Interviewer: The target is a YjgF/YER057c/UK114 family protein from Rhodococcus.

Its sequence is: MPRTAFSTELAPQPKNPVSQCVRAGNIVAPAGQTGRLLDGTLPSDIEGQTRAAFANLIAVLASGGASESDVVHVRVYLTDQENIGVVNKAFETTFSQPYPARTAIYVGLRAGVLVEVDALAVID

The starting minibinder is: SRSEDLKEIKELEAIAKTLKAMLQTAIEMASALRELAEAIKGDPGMKGVLKTVNGMIKTLEAIQSDLEFKIAKTEFRIRQLRKRNQ

Predicted structure:
């Protein structure tokens, strides 16, 4: 299936050879989203970054035709396992039940980035 | 009906325009406050002011994210209504 690229000005634009969002058939996949704001700044704490990362994720998914209820899986990348509670709260406010499946991985990220998220969505 | 959908689209477009104006204002306010924070961060006499300014920046960042979320949902609804009337 050929993929079609989608983008929105509501989320940061990628500067690397990466589409912000792609759709192929009924599958919608966003690029990974950090907590970077539209002016290029990164909130100083995990609460701010997590809020922004999920806002970016939802905006990017929407550009590809997917709502939060279409999300089947979320992958979360954290630099510090102590921050999983903040992610849990953001999950509860972002998604209605039943929640999407989730994997959390504790890894290094670029300097200053505390959290990154991606998702897989399936639309009609 | 198509007529009801067109009315809803017009209302949602007005809401999105307002939310985008609010978003632009929040971005500009946060930028100005970041400049102020940078200008005073080396002044020990301004330490209390700096703490207050940093708190305001965090609040504006939260507002930005909330507005982006709302705008995205509003535009998604408009797109769905338009698709259904094609």
């Amino acid at each position: 299936m050929p993929r079609t690229a989608f983008s929105t000005e509501l989320a940061p634009q990628p500067k690397n050879p990466v589409s912000q969002c792609v759709r192929a058939g009924n599958i919608v996949a966003p690029a990974g989203q950090t907590g970077r704001l539209l002016d290029g700044t990164l909130p100083s704490d995990i609460e701010g970054q997590t809020r922004a990362a999920f806002a970016n994720l939802i905006a990017v998914l929407a550009s590809g035709g997917a709502s939060e209820s279409d999300v089947v899986h979320v992958r979360v990348y954290l630099t510090d396992q102590e921050n999983i509670g903040v992610v849990n709260k953001a999950f509860e406010t972002t998604f209605s039940q039943p929640y999407p499946a989730r994997t959390a991985i504790y890894v290094g990220l670029r300097a200053g980035v505390l959290v990154e998220v991606d998702a897989l969505a399936v639309i009609d | 009906s198509r007529s009801e959908d067109l009315k809803e689209i017009k209302e949602l477009e007005a809401i999105a325009k307002t939310l985008k104006a609010m978003l632009q204002t929040a971005i500009e306010m946060a930028s100005a406050l970041r400049e102020l924070a940078e200008a005073i961060k080396g002044d020990p006499g301004m330490k209390g002011v700096l703490k207050t300014v940093n708190g305001m920046i965090k609040t504006l960042e939260a507002i930005q994210s909330d507005l982006e979320f709302k705008i995205a949902k509003t535009e998604f609804r408009i797109r769905q209504l338009r698709k259904r009337n094609q």

Designer: All structures and effects of sequence changes described here are computed predictions, not measurements.

Interviewer: How does R34A in the binder affect recognition of the target?

Designer: Predicted recognition suffers badly compared with the starting design, our reference. R34, on the binder's first helix, forms a salt bridge with target D39 and lies against target T41, hydrogen bonding to it. Alanine keeps no stable contact, so the likely cause is the loss of a long, positive side chain that reaches this acidic loop.

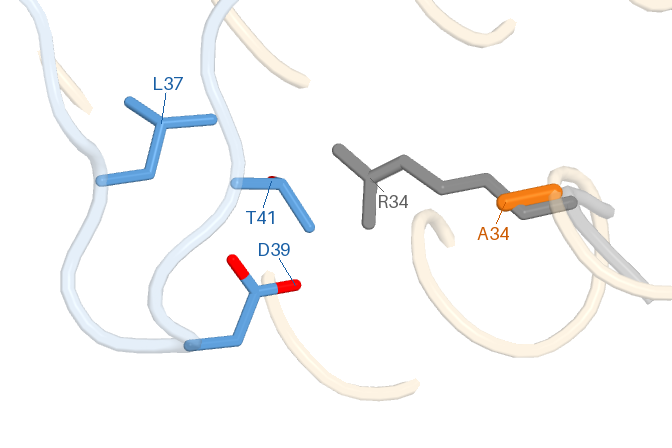
R34A beside target L37, D39 and T41, with the old side chain gray, the new one orange and target residues blue. Dashes in these pictures mark polar contacts in a single prediction; the text counts only contacts that most of the models share.

Interviewer: Say what L23K does to the interaction.

Designer: It greatly loosens the modelled interaction. L23, on the binder's first helix, only grazes target L38, yet with lysine the binder cannot be placed reliably. So small a contact explains little, though the leucine may support the binder's own fold.

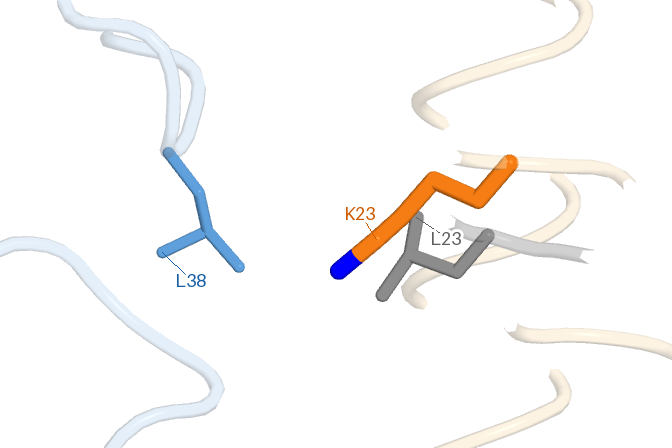
L23K shown with target L38.

Interviewer: What would you expect I71F to do to binding strength, if anything?

Designer: I would expect much weaker binding. On the binder's second helix, isoleucine and phenylalanine both rest against target L10. The mutant even adds contacts elsewhere, with binder I27, Q64 and F69 meeting target D39, L37 and A55, respectively. The contacts therefore don't explain the loss. Perhaps the larger, rigid ring fits less well beside the target loop.

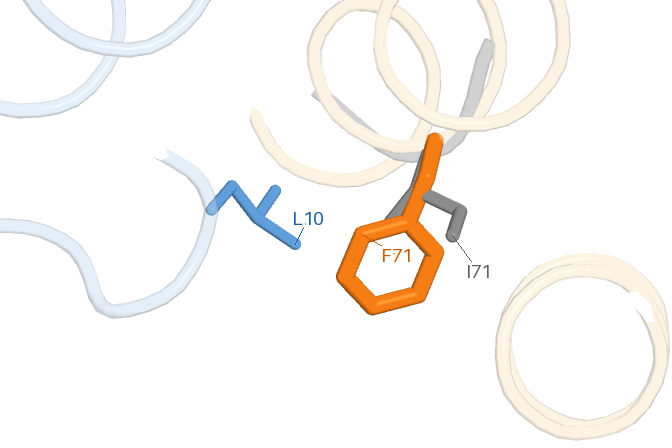
I71F shown with target L10.

Interviewer: Should the I27K mutant be considered a downgrade from the reference?

Designer: Yes, a large predicted downgrade. I27, on the binder's first helix, just brushes target D39. Lysine might seem a natural partner for that aspartate, but no dependable bound arrangement emerges. The position may need hydrophobic packing more than a complementary charge.

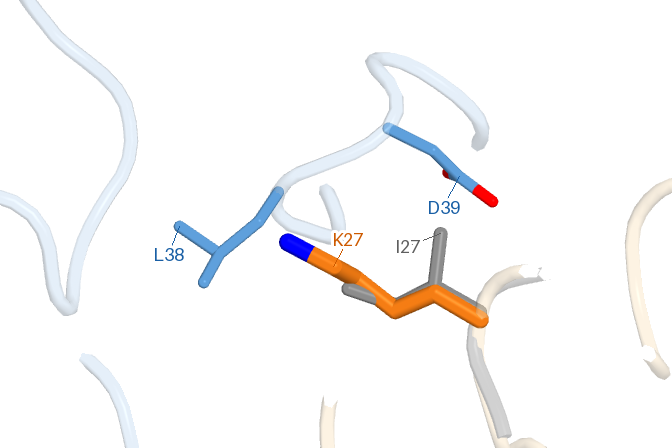
I27K beside target L38 and D39.

Interviewer: Help me understand the effect of S65T on recognition.

Designer: Predicted recognition suffers. S65, on the binder's second helix, sits against R51 on a target helix. Threonine keeps that contact and also reaches target A52. Around it, binder A62 loses touch with target R51, while binder I27 gains target L38 and binder F69 gains target F54 and A55. My inference is that the extra methyl group crowds a close approach between the helices and shifts their fit.

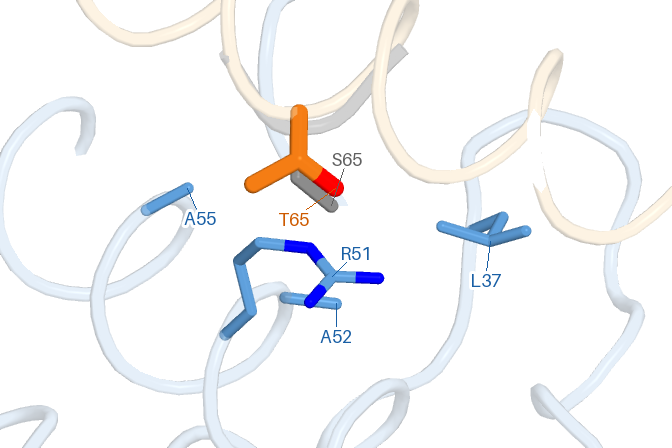
S65T with target L37, R51, A52 and A55.

Interviewer: What does E61R do to the interaction with the target?

Designer: It loosens the predicted interaction severely. E61, on the binder's second helix, lies against target loop residues L37 and P43. With arginine there, the binder has no convincing placement. The change both reverses the charge and lengthens the side chain, and either could be responsible.

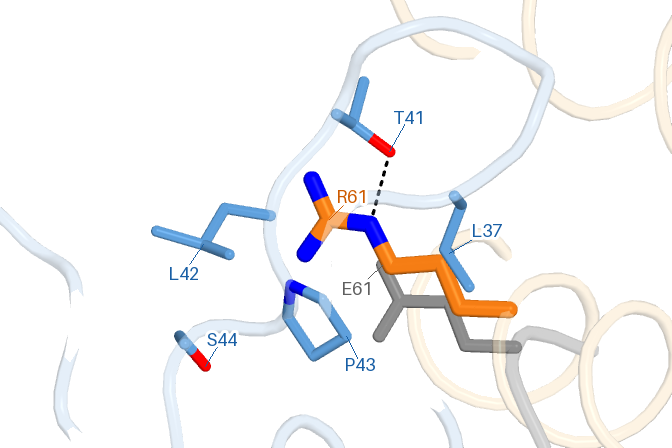
E61R beside target L37, T41, L42, P43 and S44.

Interviewer: Would you expect A72Y to alter the strength of binding?

Designer: I would expect it to weaken binding greatly. A72, on the binder's second helix, meets target A59, and two alanines let their helices come very close. The tyrosine mutant yields no reliable complex, which suggests there is no room for a large ring.

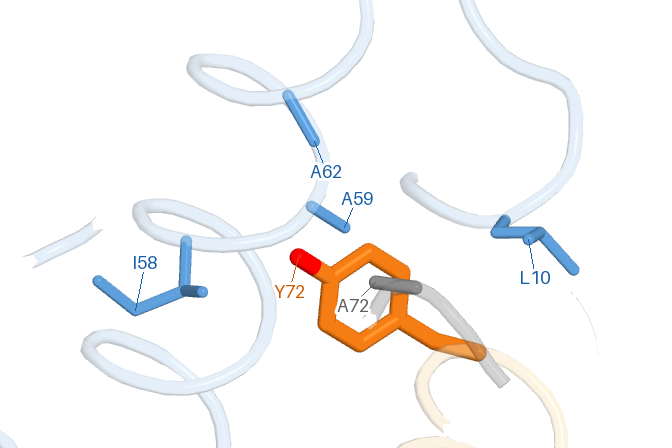
A72Y with target L10, I58, A59 and A62.

Interviewer: Is the Q64H mutant a downgrade from the reference, which is still the starting design?

Designer: No, it is a predicted upgrade and becomes the new reference. Q64, on the binder's second helix, only skims target L37, whereas histidine settles against both L37 and L38. Its compact, flat ring plausibly gives these leucines a better surface to lie on. Binder I27 also gains contact with target D39, and binder F69 with target F54 and A55, but those contacts appear in losing mutants too.

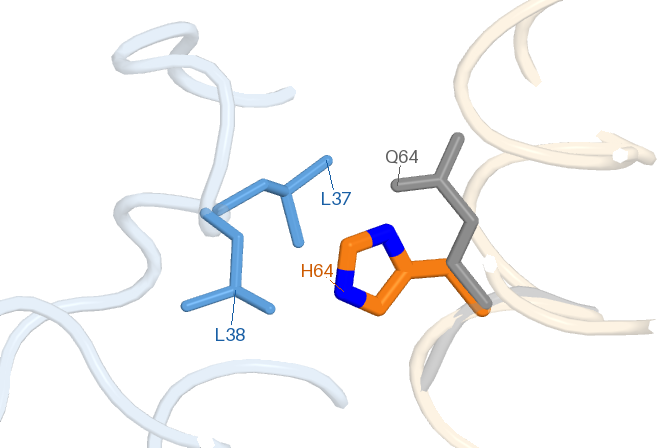
Q64H beside target L37 and L38.

Interviewer: With H64 in place, how does E68Q affect recognition?

Designer: Predicted recognition improves, and this change is carried forward too. E68, on the binder's second helix, touches target L10, A55, N56 and A59 and hydrogen bonds to the backbone of N56. Glutamine lies against target L38 and A55, with hydrogen bonds to N56 and the backbone of L10. Binder H64 also gains a hydrogen bond to the backbone of target L38. This patch is largely nonpolar, so a neutral side chain probably costs less to bury than a charged one.

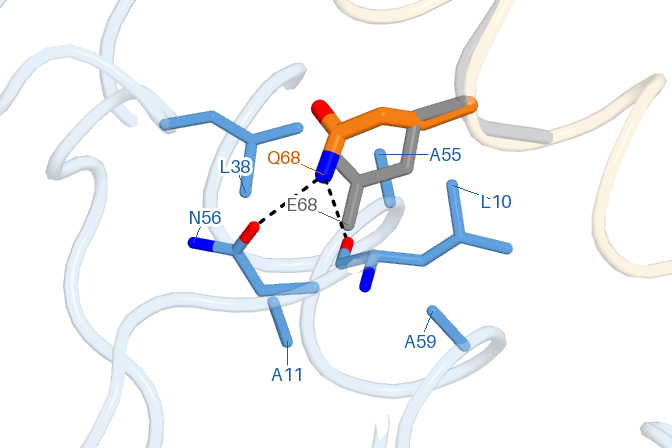
E68Q among target L10, A11, L38, A55, N56 and A59.

Interviewer: Say what F69V does to the interaction.

Designer: It tightens the modelled interaction, so the reference now carries Q64H, E68Q and F69V. F69, on the binder's second helix, spreads across target F54, A55 and I58, while valine touches only A55. Lost contacts don't by themselves explain a gain. Possibly the smaller hydrophobic group lets the helices sit together more comfortably.

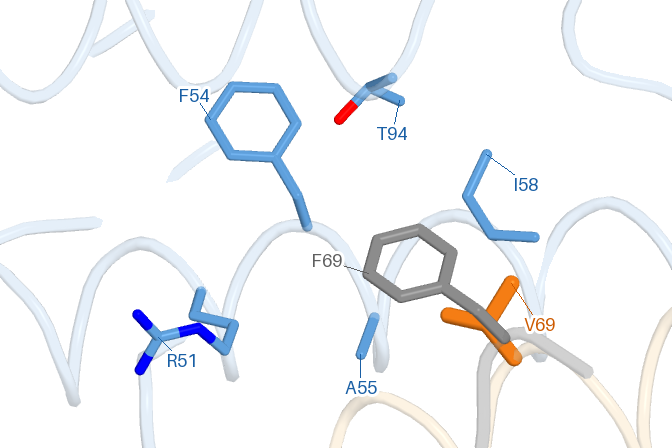
F69V with target R51, F54, A55, I58 and T94.

Interviewer: What would you expect A62N in the binder to do to binding strength?

Designer: Probably nothing, according to the prediction, so the reference stays. At this second-helix position, alanine and asparagine both lean on target R51. Salt bridges appear elsewhere, from binder K58 to target E47 and from binder D66 to target R51, without a net benefit. Charge pairs near solvent often add little, because water already satisfies both partners.

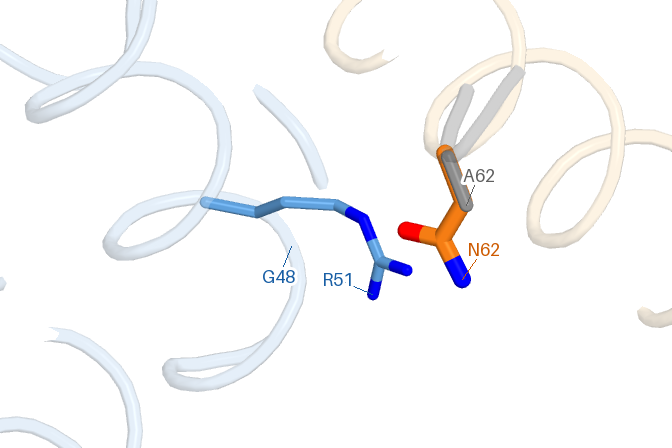
A62N beside target G48 and R51.

Interviewer: Should we count H64Y as a downgrade?

Designer: Yes, a predicted downgrade, and histidine stays. Tyrosine keeps the same contacts with target L37 and L38, including the hydrogen bond to the L38 backbone, so these don't account for the difference. Since histidine does better than both glutamine and tyrosine, a small ring may suit this spot.

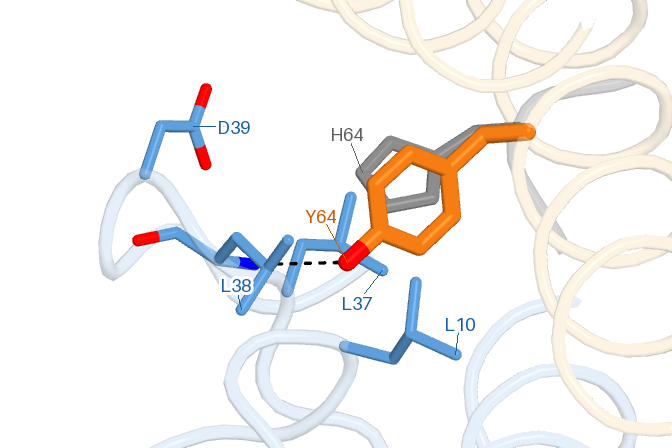
H64Y with target L10, L37, L38 and D39.

Interviewer: How well does the binder recognise the target after K58R?

Designer: Predicted recognition looks essentially the same, and the change is not kept. K58, on the binder's second helix, forms a salt bridge with target D45, which arginine hardly reaches. That bridge seems dispensable, although both side chains are positive, so the charge itself could still matter.

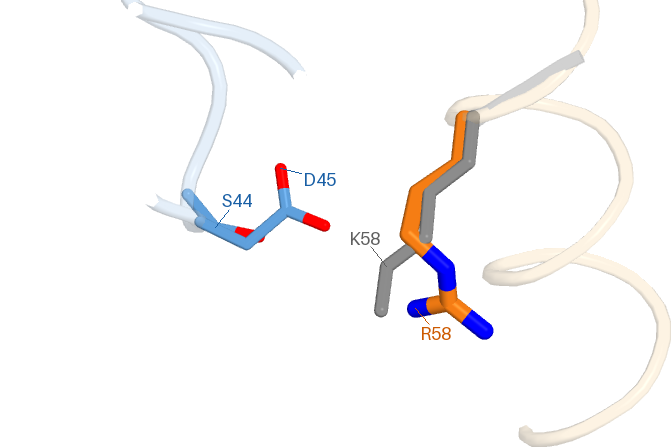
K58R beside target S44 and D45.

Interviewer: Tell me what E61G does to the interaction.

Designer: Nothing notable; the modelled interaction holds, and the reference keeps E61. Glycine gives up the contact with target P43 and only grazes target L37, while binder D66 gains a salt bridge to target R51. The glutamate's packing thus appears optional. Arginine's earlier loss more likely reflects added bulk or positive charge, though that comparison is with the starting design.

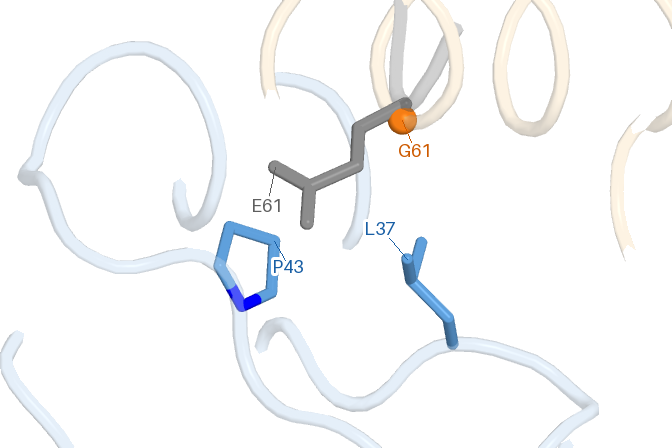
E61G beside target L37 and P43.

Interviewer: What do you expect from E75P for the strength of binding?

Designer: I expect weaker binding. E75, on the binder's second helix, makes only a glancing contact with target L10, and proline makes no lasting one. That small difference is an unlikely cause. Proline lacks the backbone hydrogen that helical hydrogen bonding needs, so it may distort the helix carrying most of the interface.

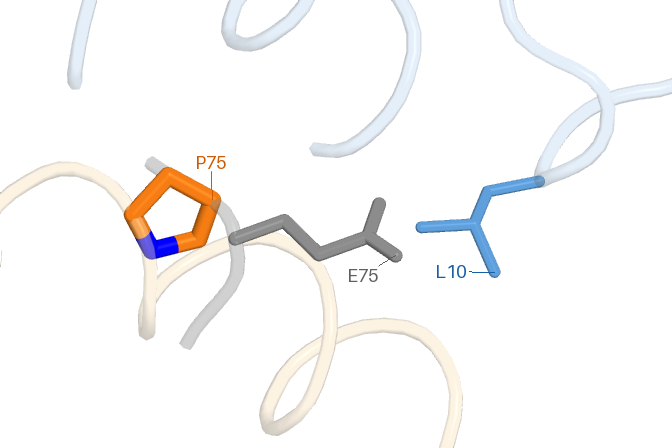
E75P shown with target L10.

Interviewer: Is the Q68I mutant a step down from the reference?

Designer: No, it is predicted to be essentially a lateral move, so Q68 stays. Isoleucine loses glutamine's hydrogen bonds to target N56 and the L10 backbone, but nestles against target L10, L38 and A55. The salt bridge from binder D66 to target R51 appears again. Hydrophobic contact may make up for the missing hydrogen bonds.

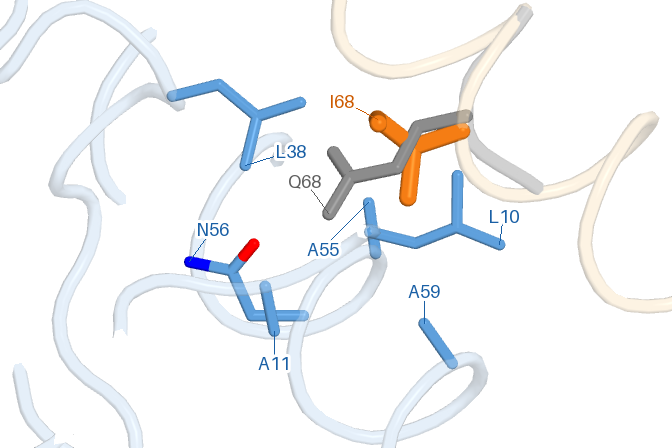
Q68I among target L10, A11, L38, A55, N56 and A59.

Interviewer: And what is the effect of Q68V on recognition?

Designer: Predicted recognition is about the same, leaving the reference unchanged. Valine touches target L10 and A55, without glutamine's hydrogen bonds or its contact with target L38, and binder D66 again pairs with target R51. Glutamine, isoleucine and valine all fare alike, which suggests that the gain from E68Q comes mainly from removing the negative charge.

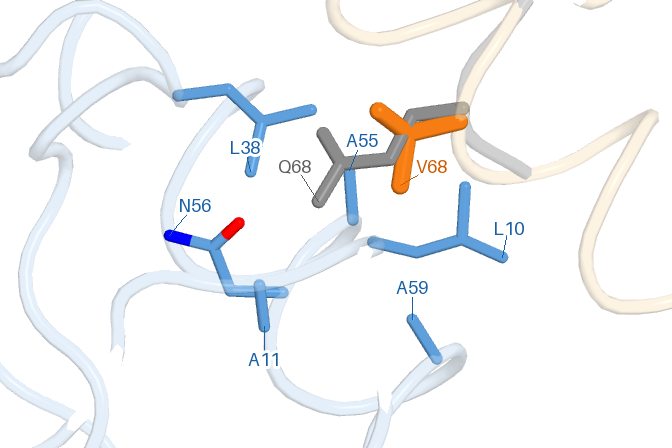
Q68V among target L10, A11, L38, A55, N56 and A59.

Interviewer: Which design comes out best overall?

Designer: The one carrying Q64H, E68Q and F69V. It is predicted to bind far better than the starting design, and its interface is modelled with confidence.

Its sequence is: SRSEDLKEIKELEAIAKTLKAMLQTAIEMASALRELAEAIKGDPGMKGVLKTVNGMIKTLEAIHSDLQVKIAKTEFRIRQLRKRNQ

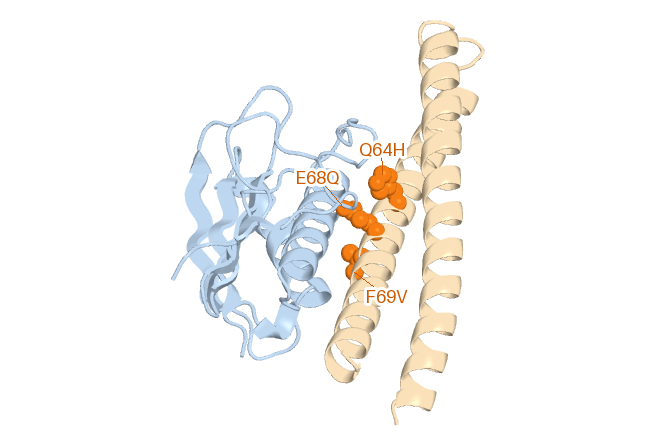
The whole final complex, with the target pale blue, the binder pale orange and the side chains changed by Q64H, E68Q and F69V as orange spheres.

Interviewer: So what does this target want from a binder?

Designer: On the binder's first helix, the predictions favor arginine at 34 to engage target D39 and T41. They also prefer the hydrophobic residues at 23 and 27 to lysine, even though their target contacts are modest.

Along the binder's second helix, they favor compact side chains facing the target helix: serine at 65 against R51, valine at 69 against A55 and alanine at 72 against A59. Toward the target's loops, they favor histidine at 64 against L37 and L38, isoleucine at 71 against L10, and an uncharged residue at 68, whether glutamine, isoleucine or valine. Binder F76 covers target A62, G65, A66 and S67, and binder R79 hydrogen bonds to the backbone of target A62, but no mutant tests either.

There is some freedom at binder positions 58, 61 and 62, which accept arginine, glycine and asparagine, respectively. The predictions argue against arginine at 61, glutamate at 68, proline at 75, and bulkier side chains at 64, 65, 69, 71 and 72. On this surface, they appear to reward a close, uncrowded fit more than extra contacts.